The target is a bacterial protein containing a DUF1844 domain, a family whose function is not established. The binder is an antibody Fv, made of one heavy-chain and one light-chain variable domain. Every structure and every outcome described here comes from computation, not from an experiment. Residues are numbered sequentially along each chain.

Target sequence: MPQGVDLEDLTPEERTRVEEAAREMAQVREQIASVPASEVIANHLMGFYELTAIHLSQDPPNLAEASVAIDAMRAVVEGLQGRLGNNEPTLVQALSQLQLAFVQLTDEHRGGNEAGARQAASARSDDDNPWTA

Starting design, heavy chain then light chain: VH: DVQLKQSGPGLVQPSQSLSITCTVSGFSLTSFYVHWVRQSPGKGLEWLGVIFYAGFPMYNAAFISRLTISKDNSKSQVFFKMNSLQANDTGIYYCGRGPLLNQMNYWGQGTSVTVSS VL: DIQMTQTTSSLSASLGDRVTISCRASQDIGNSLNWYQQKPDGTVKLLIYYTSKLQSGVPSRFSGSGSGTDYSLTISNLEQEDIATYFCQQSSSLPLTFGGGTKLEIK

Folding the sequences together gives this model.
Amino acid sequence: MPQGVDLEDLTPEERTRVEEAAREMAQVREQIASVPASEVIANHLMGFYELTAIHLSQDPPNLAEASVAIDAMRAVVEGLQGRLGNNEPTLVQALSQLQLAFVQLTDEHRGGNEAGARQAASARSDDDNPWTA
Amino acid sequence: DVQLKQSGPGLVQPSQSLSITCTVSGFSLTSFYVHWVRQSPGKGLEWLGVIFYAGFPMYNAAFISRLTISKDNSKSQVFFKMNSLQANDTGIYYCGRGPLLNQMNYWGQGTSVTVSS
Amino acid sequence: DIQMTQTTSSLSASLGDRVTISCRASQDIGNSLNWYQQKPDGTVKLLIYYTSKLQSGVPSRFSGSGSGTDYSLTISNLEQEDIATYFCQQSSSLPLTFGGGTKLEIK
Repeated sequence: MPQGVDLEDLTPEERTRVEEAAREMAQVREQIASVPASEVIANHLMGFYELTAIHLSQDPPNLAEASVAIDAMRAVVEGLQGRLGNNEPTLVQALSQLQLAFVQLTDEHRGGNEAGARQAASARSDDDNPWTA
Repeated sequence: DVQLKQSGPGLVQPSQSLSITCTVSGFSLTSFYVHWVRQSPGKGLEWLGVIFYAGFPMYNAAFISRLTISKDNSKSQVFFKMNSLQANDTGIYYCGRGPLLNQMNYWGQGTSVTVSS
Repeated sequence: DIQMTQTTSSLSASLGDRVTISCRASQDIGNSLNWYQQKPDGTVKLLIYYTSKLQSGVPSRFSGSGSGTDYSLTISNLEQEDIATYFCQQSSSLPLTFGGGTKLEIK
């Protein structure tokens, strides 16, 4: 176990804090190891969803960076089709919603229409509740 | 030592807003989700929403029109705001840490909220 | 939304008993089920995650089982400190949903 610090050099209080942190890390690792990988992967896919939504909601939308996040999510969802457990339908739907939003914003942006660009930016404005479960 | 400590008012007038701050210690908000749940006599435990590592919130559809969750990572604080409270919003509101998808492995102490009328 | 049902809202048992609390989901949740303990003072902690995995620091007298739509929490050798309300919660999909709770009392 790499510590970076020799426990014998610590005060009793410092040693207690280091030992507590190590136990917390061990608990987290055990929890992750004890559930199917598909549950942990689903969690990471919602992280890619988050990243996409952030870039699409910029003014103007950052389509280049959003496409990277969508492609990452798509690659995993398609590559693990049938293996994402009970979360799979939700993840497929979430990906589809992002792809649709991306295509719509790309069509408006590619058309060079300032009204379309303002409409897309308005749809992604900092609304208190932009997304729902 | 993982802790979530909640603050905020206990008595709220109808149509007013509820604000609760969840101050965390023993972990970084950049590495864990924080969920919000409430417990009411009529509906039991209800999940209200979650805030992700990078600050993206997701809300229960029933609350999305009046709920805002945000955070400040440098202050280790998560902010909960719900507008337009009514009597049936009376209950105990909790924040909780989620290291994995969709669980709360450490809970705040709860904030008892009474909406008079 | 996935509905979670705990048909027993209150349960009385004696110290040392084995107690089983049931939870049913409205659809298959693939073992994505957690159990929480709420003490009378309102404090809540995670007991069991992913149907049967014991959270660190939880006594081994707690165990969980089940699959598909039917799940249970078992407390062996009931102790005074186990007086609490027990909630199941599905973690299969958002929104997260909870059972109505089972309040455990000592006779």

The site is mostly helical. Glu20, Glu24, Gln27, Val28 and Gln31 offer one stretch of helix surface, and Glu39, Asn43, Met46, Tyr49, Glu50, Ala53 and Ile54 offer another. Loop residues Val35, Pro36 and Asn86 add to it, as does the C-terminal tail around Trp131, Thr132 and Ala133. The surface is therefore mixed: acidic and amide side chains with greasy patches between them. In the starting model, the heavy chain covers Asn43, Met46 and Glu50, while the light chain sits over Gln27, Gln31, Ser34, Val35 and Asn86.

**Candidate 1: heavy-chain glycine 55 to glutamine**

Gly55 lies in the second heavy-chain loop, where its backbone hydrogen-bonds to target Glu50. The replacement adds a long, polar side chain at a position that had none.

The candidate scores below the incumbent, which stays. The model does not settle on a placement for Gln55, so there are no new contacts to read. A likely reason is size: a bulky side chain may not fit where glycine lies close to the target.

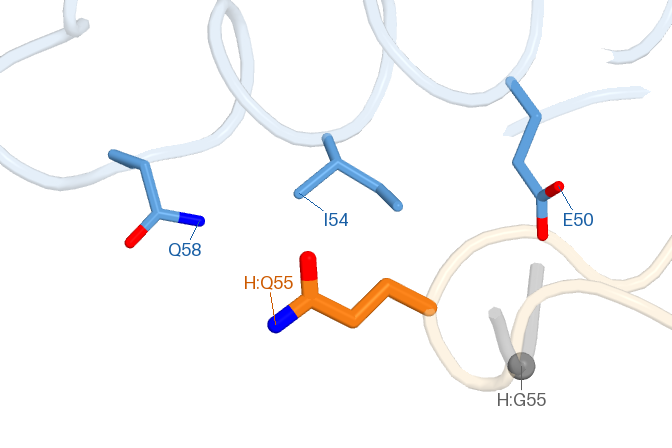
Heavy-chain glycine 55 to glutamine, laid onto the earlier design's pose, with target Glu50, Ile54 and Gln58. Dashes in these pictures mark polar contacts in a single prediction; a bond that most other predictions lack is treated as absent in the text.

**Candidate 2: heavy-chain leucine 101 to glutamate**

Leu101 is in the third heavy-chain loop and rests against target Asn43. The replacement exchanges a greasy side chain for a negatively charged one.

This one scores below the incumbent, and the design is unchanged. Glu101 has no reliable modelled position, so its contacts remain unknown. The probable problem is the chemistry itself: a hydrophobic side chain is lost, and a negative charge enters a site that already holds several glutamates.

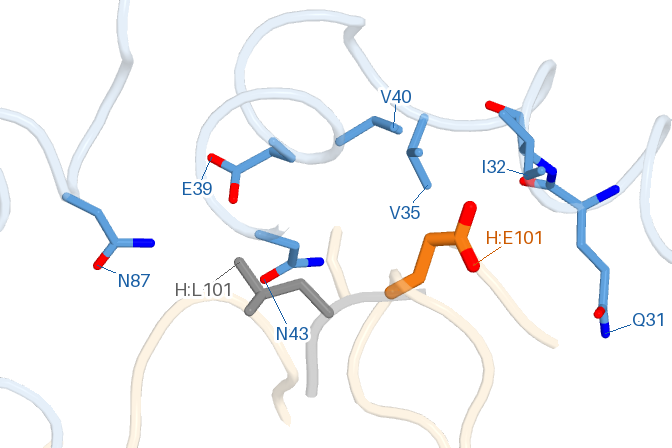
Heavy-chain leucine 101 to glutamate, with target Gln31, Ile32, Val35, Glu39, Val40, Asn43 and Asn87.

**Candidate 3: light-chain serine 92 to aspartate**

Ser92 sits in the third light-chain loop, making only slight contact with target Asn86 and Asn87. The replacement is somewhat larger and carries a negative charge.

The incumbent holds its place, as the candidate scores below it. The placement of Asp92 is too uncertain to interpret, and the slight contacts made by serine do not explain the drop.

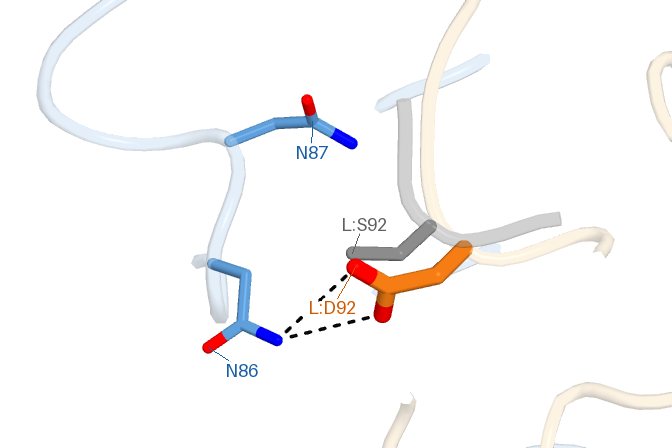
Light-chain serine 92 to aspartate, with target Asn86 and Asn87.

**Candidate 4: light-chain serine 56 to histidine**

Ser56 belongs to the second light-chain loop. It hydrogen-bonds to target Gln27 and lies against it. Histidine is larger and aromatic but still polar.

The candidate scores above the incumbent and replaces it. His56 keeps both the hydrogen bond and the packing on Gln27. Elsewhere, the heavy-chain Asp1 backbone now bonds to Glu20, and Leu101 gains a backbone bond to Asn43 and packing on Met46, while Met58 loses its packing on Met46. The larger ring probably covers Gln27 better without giving up polarity, though the shifts elsewhere may also contribute.

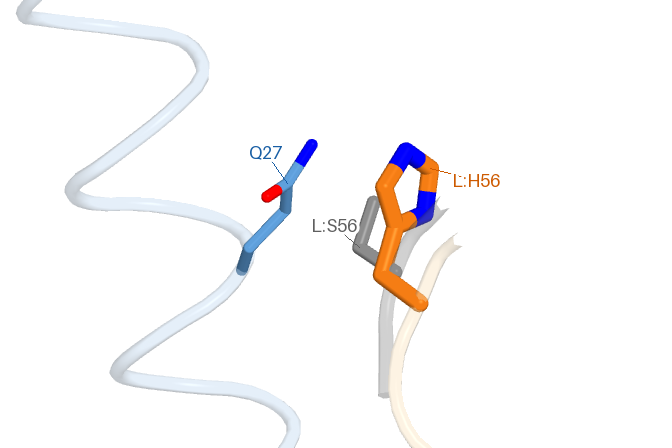
Light-chain serine 56 to histidine, with target Gln27.

**Candidate 5: heavy-chain alanine 54 to leucine**

Ala54 is in the second heavy-chain loop, and its backbone hydrogen-bonds to target Glu50. Its small side chain makes no notable contact. The replacement lengthens that side chain and keeps it hydrophobic.

It scores above the incumbent and is carried forward. The backbone bond to Glu50 survives, and Leu54 now packs on both Glu50 and Ile54. The gain plausibly comes from the extra greasy surface meeting Ile54.

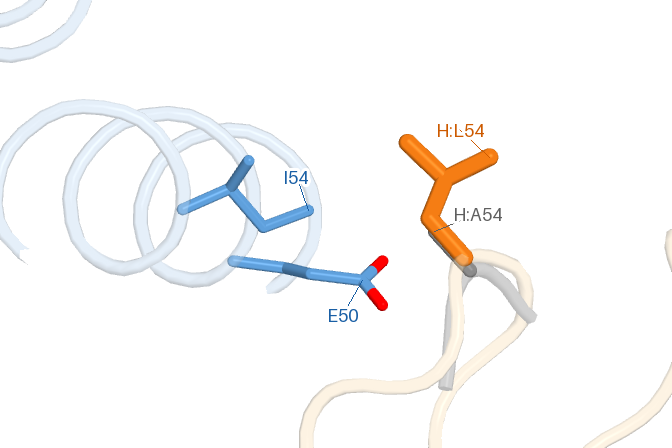
Heavy-chain alanine 54 to leucine, with target Glu50 and Ile54.

**Candidate 6: heavy-chain tyrosine 106 to phenylalanine**

Tyr106, in the third heavy-chain loop, grazes target Glu24. The replacement removes the hydroxyl and keeps the ring.

The two designs score level, so the incumbent stays. Phe106 grazes Glu24 just as tyrosine did. The hydroxyl apparently does little here, which fits a residue at the margin of the interface.

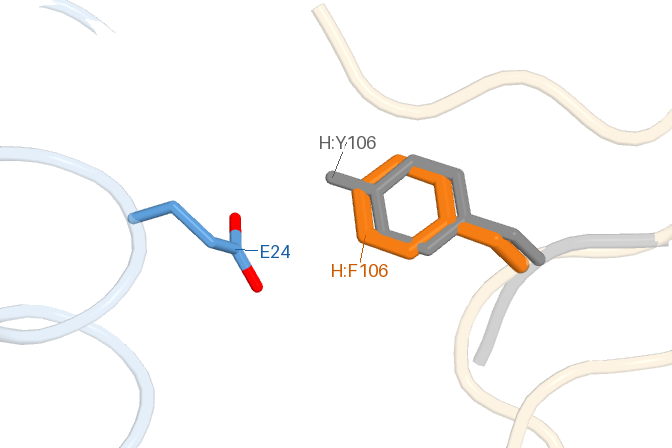
Heavy-chain tyrosine 106 to phenylalanine, with target Glu24.

**Candidate 7: heavy-chain tyrosine 59 to arginine**

Tyr59 lies at the end of the second heavy-chain loop, in light contact with Trp131, Thr132 and Ala133 in the target's tail. Arginine trades the aromatic ring for a long, positively charged side chain.

Again there is no real difference in score, and the incumbent is kept. Arg59 shows a hydrogen bond between its backbone and that of Ala133. That bond does not depend on side-chain identity, which may be why so large a chemical change matters so little.

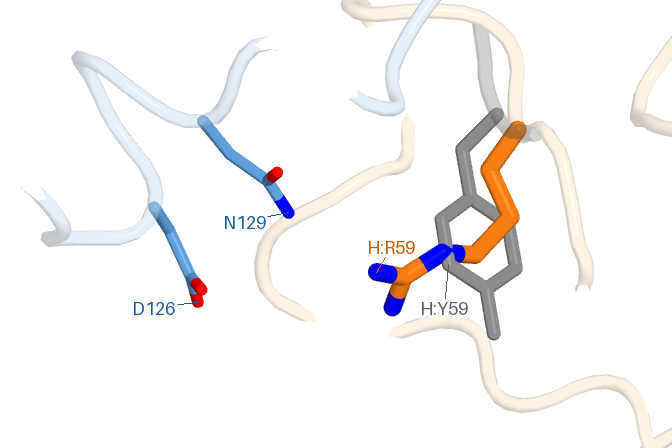
Heavy-chain tyrosine 59 to arginine, with target Asp126 and Asn129.

**Candidate 8: heavy-chain tyrosine 33 to leucine**

Tyr33, in the first heavy-chain loop, both hydrogen-bonds to target Asn43 and packs on it. Leucine is hydrophobic but has neither a ring nor a polar group.

The candidate scores below the incumbent, which remains in place. Leu33 has only marginal contact with Asn43. Heavy-chain Tyr53 picks up a bond to Asn43 and light-chain Ser92 one to Asn86, but heavy-chain Asn102 loses its bond to Glu39 and light-chain Tyr49 its bond to Ser34. Leucine cannot hydrogen-bond through its side chain, and this probably leaves Asn43 poorly served.

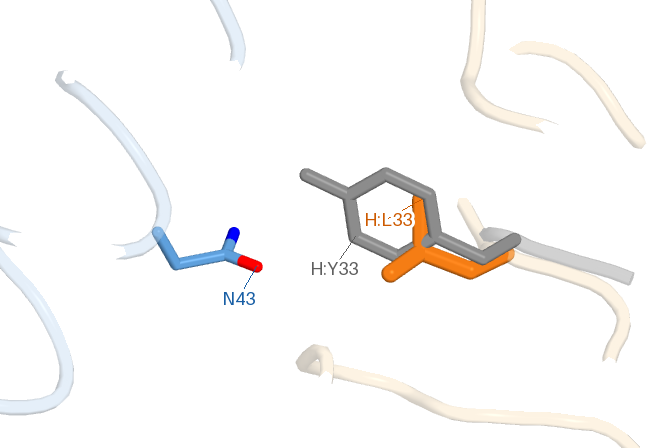
Heavy-chain tyrosine 33 to leucine, with target Asn43.

**Candidate 9: heavy-chain tyrosine 33 to glutamine**

The same Tyr33, with its bond to and packing on Asn43, is now exchanged for a side chain that is polar but not aromatic.

The result is far below the incumbent, so tyrosine stays. Gln33 keeps a hydrogen bond to Asn43 but loses the packing. Tyr53 again gains a bond to Asn43, while Leu101 loses its backbone bond to Asn43 and its packing on Met46, and Asn102 loses its bond to Glu39. Read beside the leucine result, this suggests that Asn43 favors a residue that is aromatic and polar at once, since neither property's partial substitute is enough.

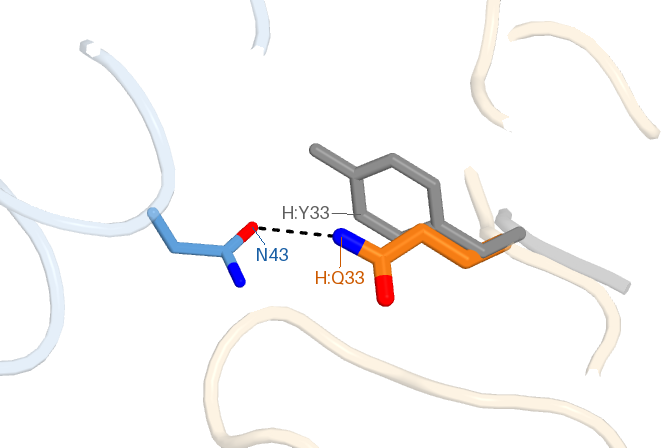
Heavy-chain tyrosine 33 to glutamine, with target Asn43.

**Candidate 10: light-chain glycine 30 to histidine**

Gly30 is in the first light-chain loop and just reaches target Asn86. The replacement adds a sizeable aromatic side chain.

It scores below the incumbent, and glycine is retained. Yet His30 packs on Asn86, so local contact increases. The contacts do not explain the loss; they show only that more touching is not always an improvement.

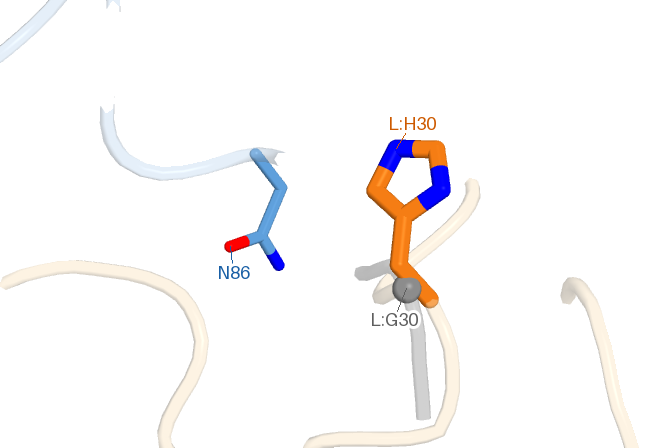
Light-chain glycine 30 to histidine, with target Asn86.

**Candidate 11: light-chain tyrosine 49 to methionine**

Tyr49 is a framework residue that packs on target Gln31 and Val35 and hydrogen-bonds to Ser34. Methionine is flexible and hydrophobic, without the ring or the hydroxyl.

This candidate also scores below the incumbent, which is unchanged. Met49 retains only the packing on Gln31. New bonds from heavy-chain Asn105 to Gln31 and from the light-chain Ile29 backbone to Asn86 do not make up the difference. The loss of an aromatic, polar side chain that served several target residues is the likely cause.

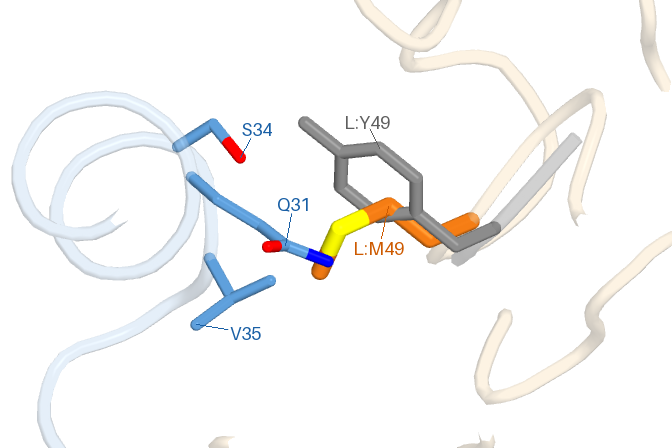
Light-chain tyrosine 49 to methionine, with target Gln31, Ser34 and Val35.

**Candidate 12: heavy-chain tyrosine 53 to lysine**

Tyr53, in the second heavy-chain loop, lightly touches target Asn43 and Glu50. Lysine brings a flexible, positively charged side chain.

The candidate scores above the incumbent and takes its place. The modelled contacts hardly advertise this: Lys53 only brushes Glu50, and Asn102 loses its bond to Glu39. A positive charge near acidic Glu50 may help, but no salt bridge appears, so the explanation is tentative.

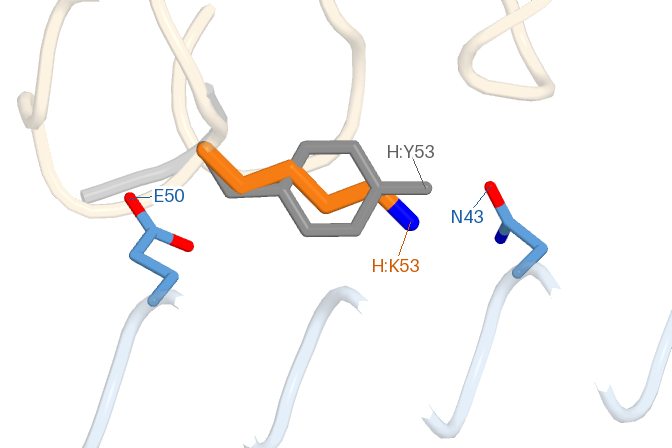
Heavy-chain tyrosine 53 to lysine, with target Asn43 and Glu50.

**Candidate 13: heavy-chain phenylalanine 52 to tyrosine**

Phe52, also in the second heavy-chain loop, packs on target Met46 and Glu50. The replacement adds a single hydroxyl to the ring.

It scores below the incumbent, so phenylalanine stays. Tyr52 packs on the same two residues, while heavy-chain Val2 loses its packing on Glu24. The added polar group may be unwelcome beside greasy Met46, although the direct contacts look unchanged.

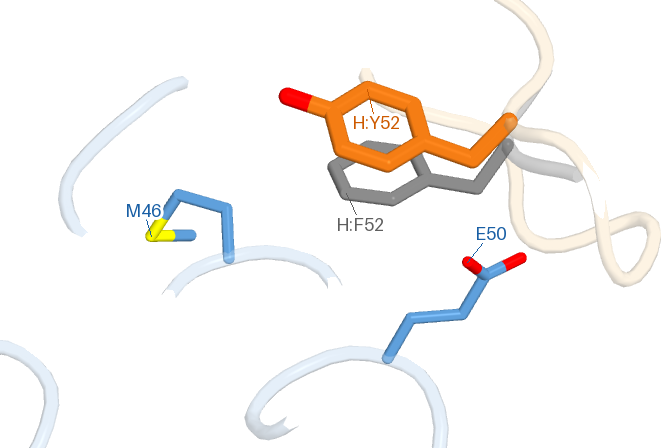
Heavy-chain phenylalanine 52 to tyrosine, with target Met46 and Glu50.

**Candidate 14: heavy-chain leucine 100 to phenylalanine**

Leu100, in the third heavy-chain loop, packs on target Asn43. Phenylalanine is larger and aromatic, and equally hydrophobic.

The score is on a par with the incumbent's, and leucine is kept. Phe100 spreads its packing over Gln31, Ile32, Val40 and Asn43, yet this wider contact brings no predicted advantage. Either hydrophobic side chain seems acceptable here.

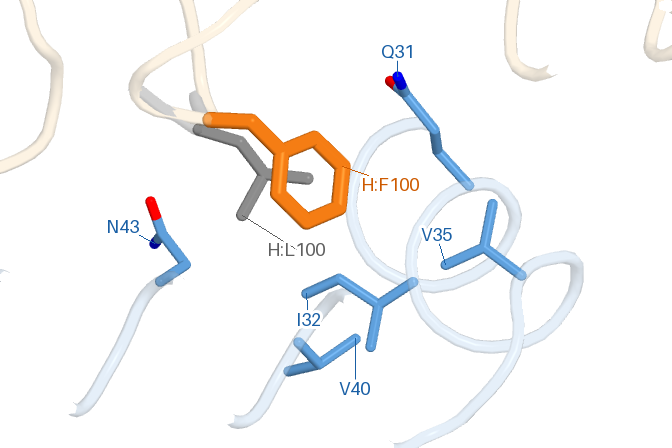
Heavy-chain leucine 100 to phenylalanine, with target Gln31, Ile32, Val35, Val40 and Asn43.

**The best design and what this target wants**

The best design is the one reached with heavy-chain Tyr53 to lysine. It combines that replacement with light-chain Ser56 to histidine and heavy-chain Ala54 to leucine, and it scores far above the starting design. Its modelled interface carries moderate confidence.

Final design, heavy chain then light chain: VH: DVQLKQSGPGLVQPSQSLSITCTVSGFSLTSFYVHWVRQSPGKGLEWLGVIFKLGFPMYNAAFISRLTISKDNSKSQVFFKMNSLQANDTGIYYCGRGPLLNQMNYWGQGTSVTVSS VL: DIQMTQTTSSLSASLGDRVTISCRASQDIGNSLNWYQQKPDGTVKLLIYYTSKLQHGVPSRFSGSGSGTDYSLTISNLEQEDIATYFCQQSSSLPLTFGGGTKLEIK

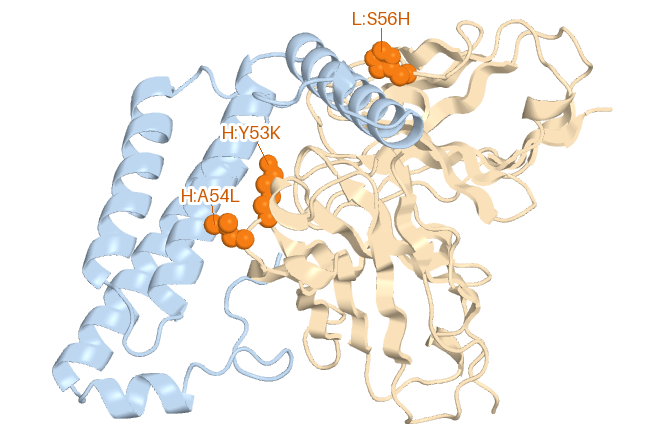
The whole final complex, target in pale blue and binder in pale orange, with the side chains that differ from the start as orange spheres.

The predictions favor a binder that treats Asn43 and Glu50 as its center. At Asn43, heavy-chain position 33 needs tyrosine: leucine and glutamine both fall short, glutamine badly. Position 101 beside it suits leucine and not glutamate, while position 100 accepts leucine or phenylalanine.

Around Glu50, the second heavy-chain loop favors phenylalanine over tyrosine at 52, lysine over tyrosine at 53 and leucine over alanine at 54. The case for lysine rests on its score more than on its contacts. Glycine is the better choice at 55, where glutamine does poorly.

On the light chain, Tyr49 is worth keeping for Gln31, Ser34 and Val35, and histidine at 56 suits Gln27 better than serine does. Near Asn86, the small residues Gly30 and Ser92 are preferred to the histidine and aspartate tried there, for reasons the contacts leave open.

Heavy-chain positions 59 and 106 tolerate the changes tried, so they offer freedom but no demonstrated gain. What to avoid is added negative charge at heavy-chain 101 or light-chain 92, bulk in place of the two glycines, and the loss of either tyrosine that both packs and hydrogen-bonds.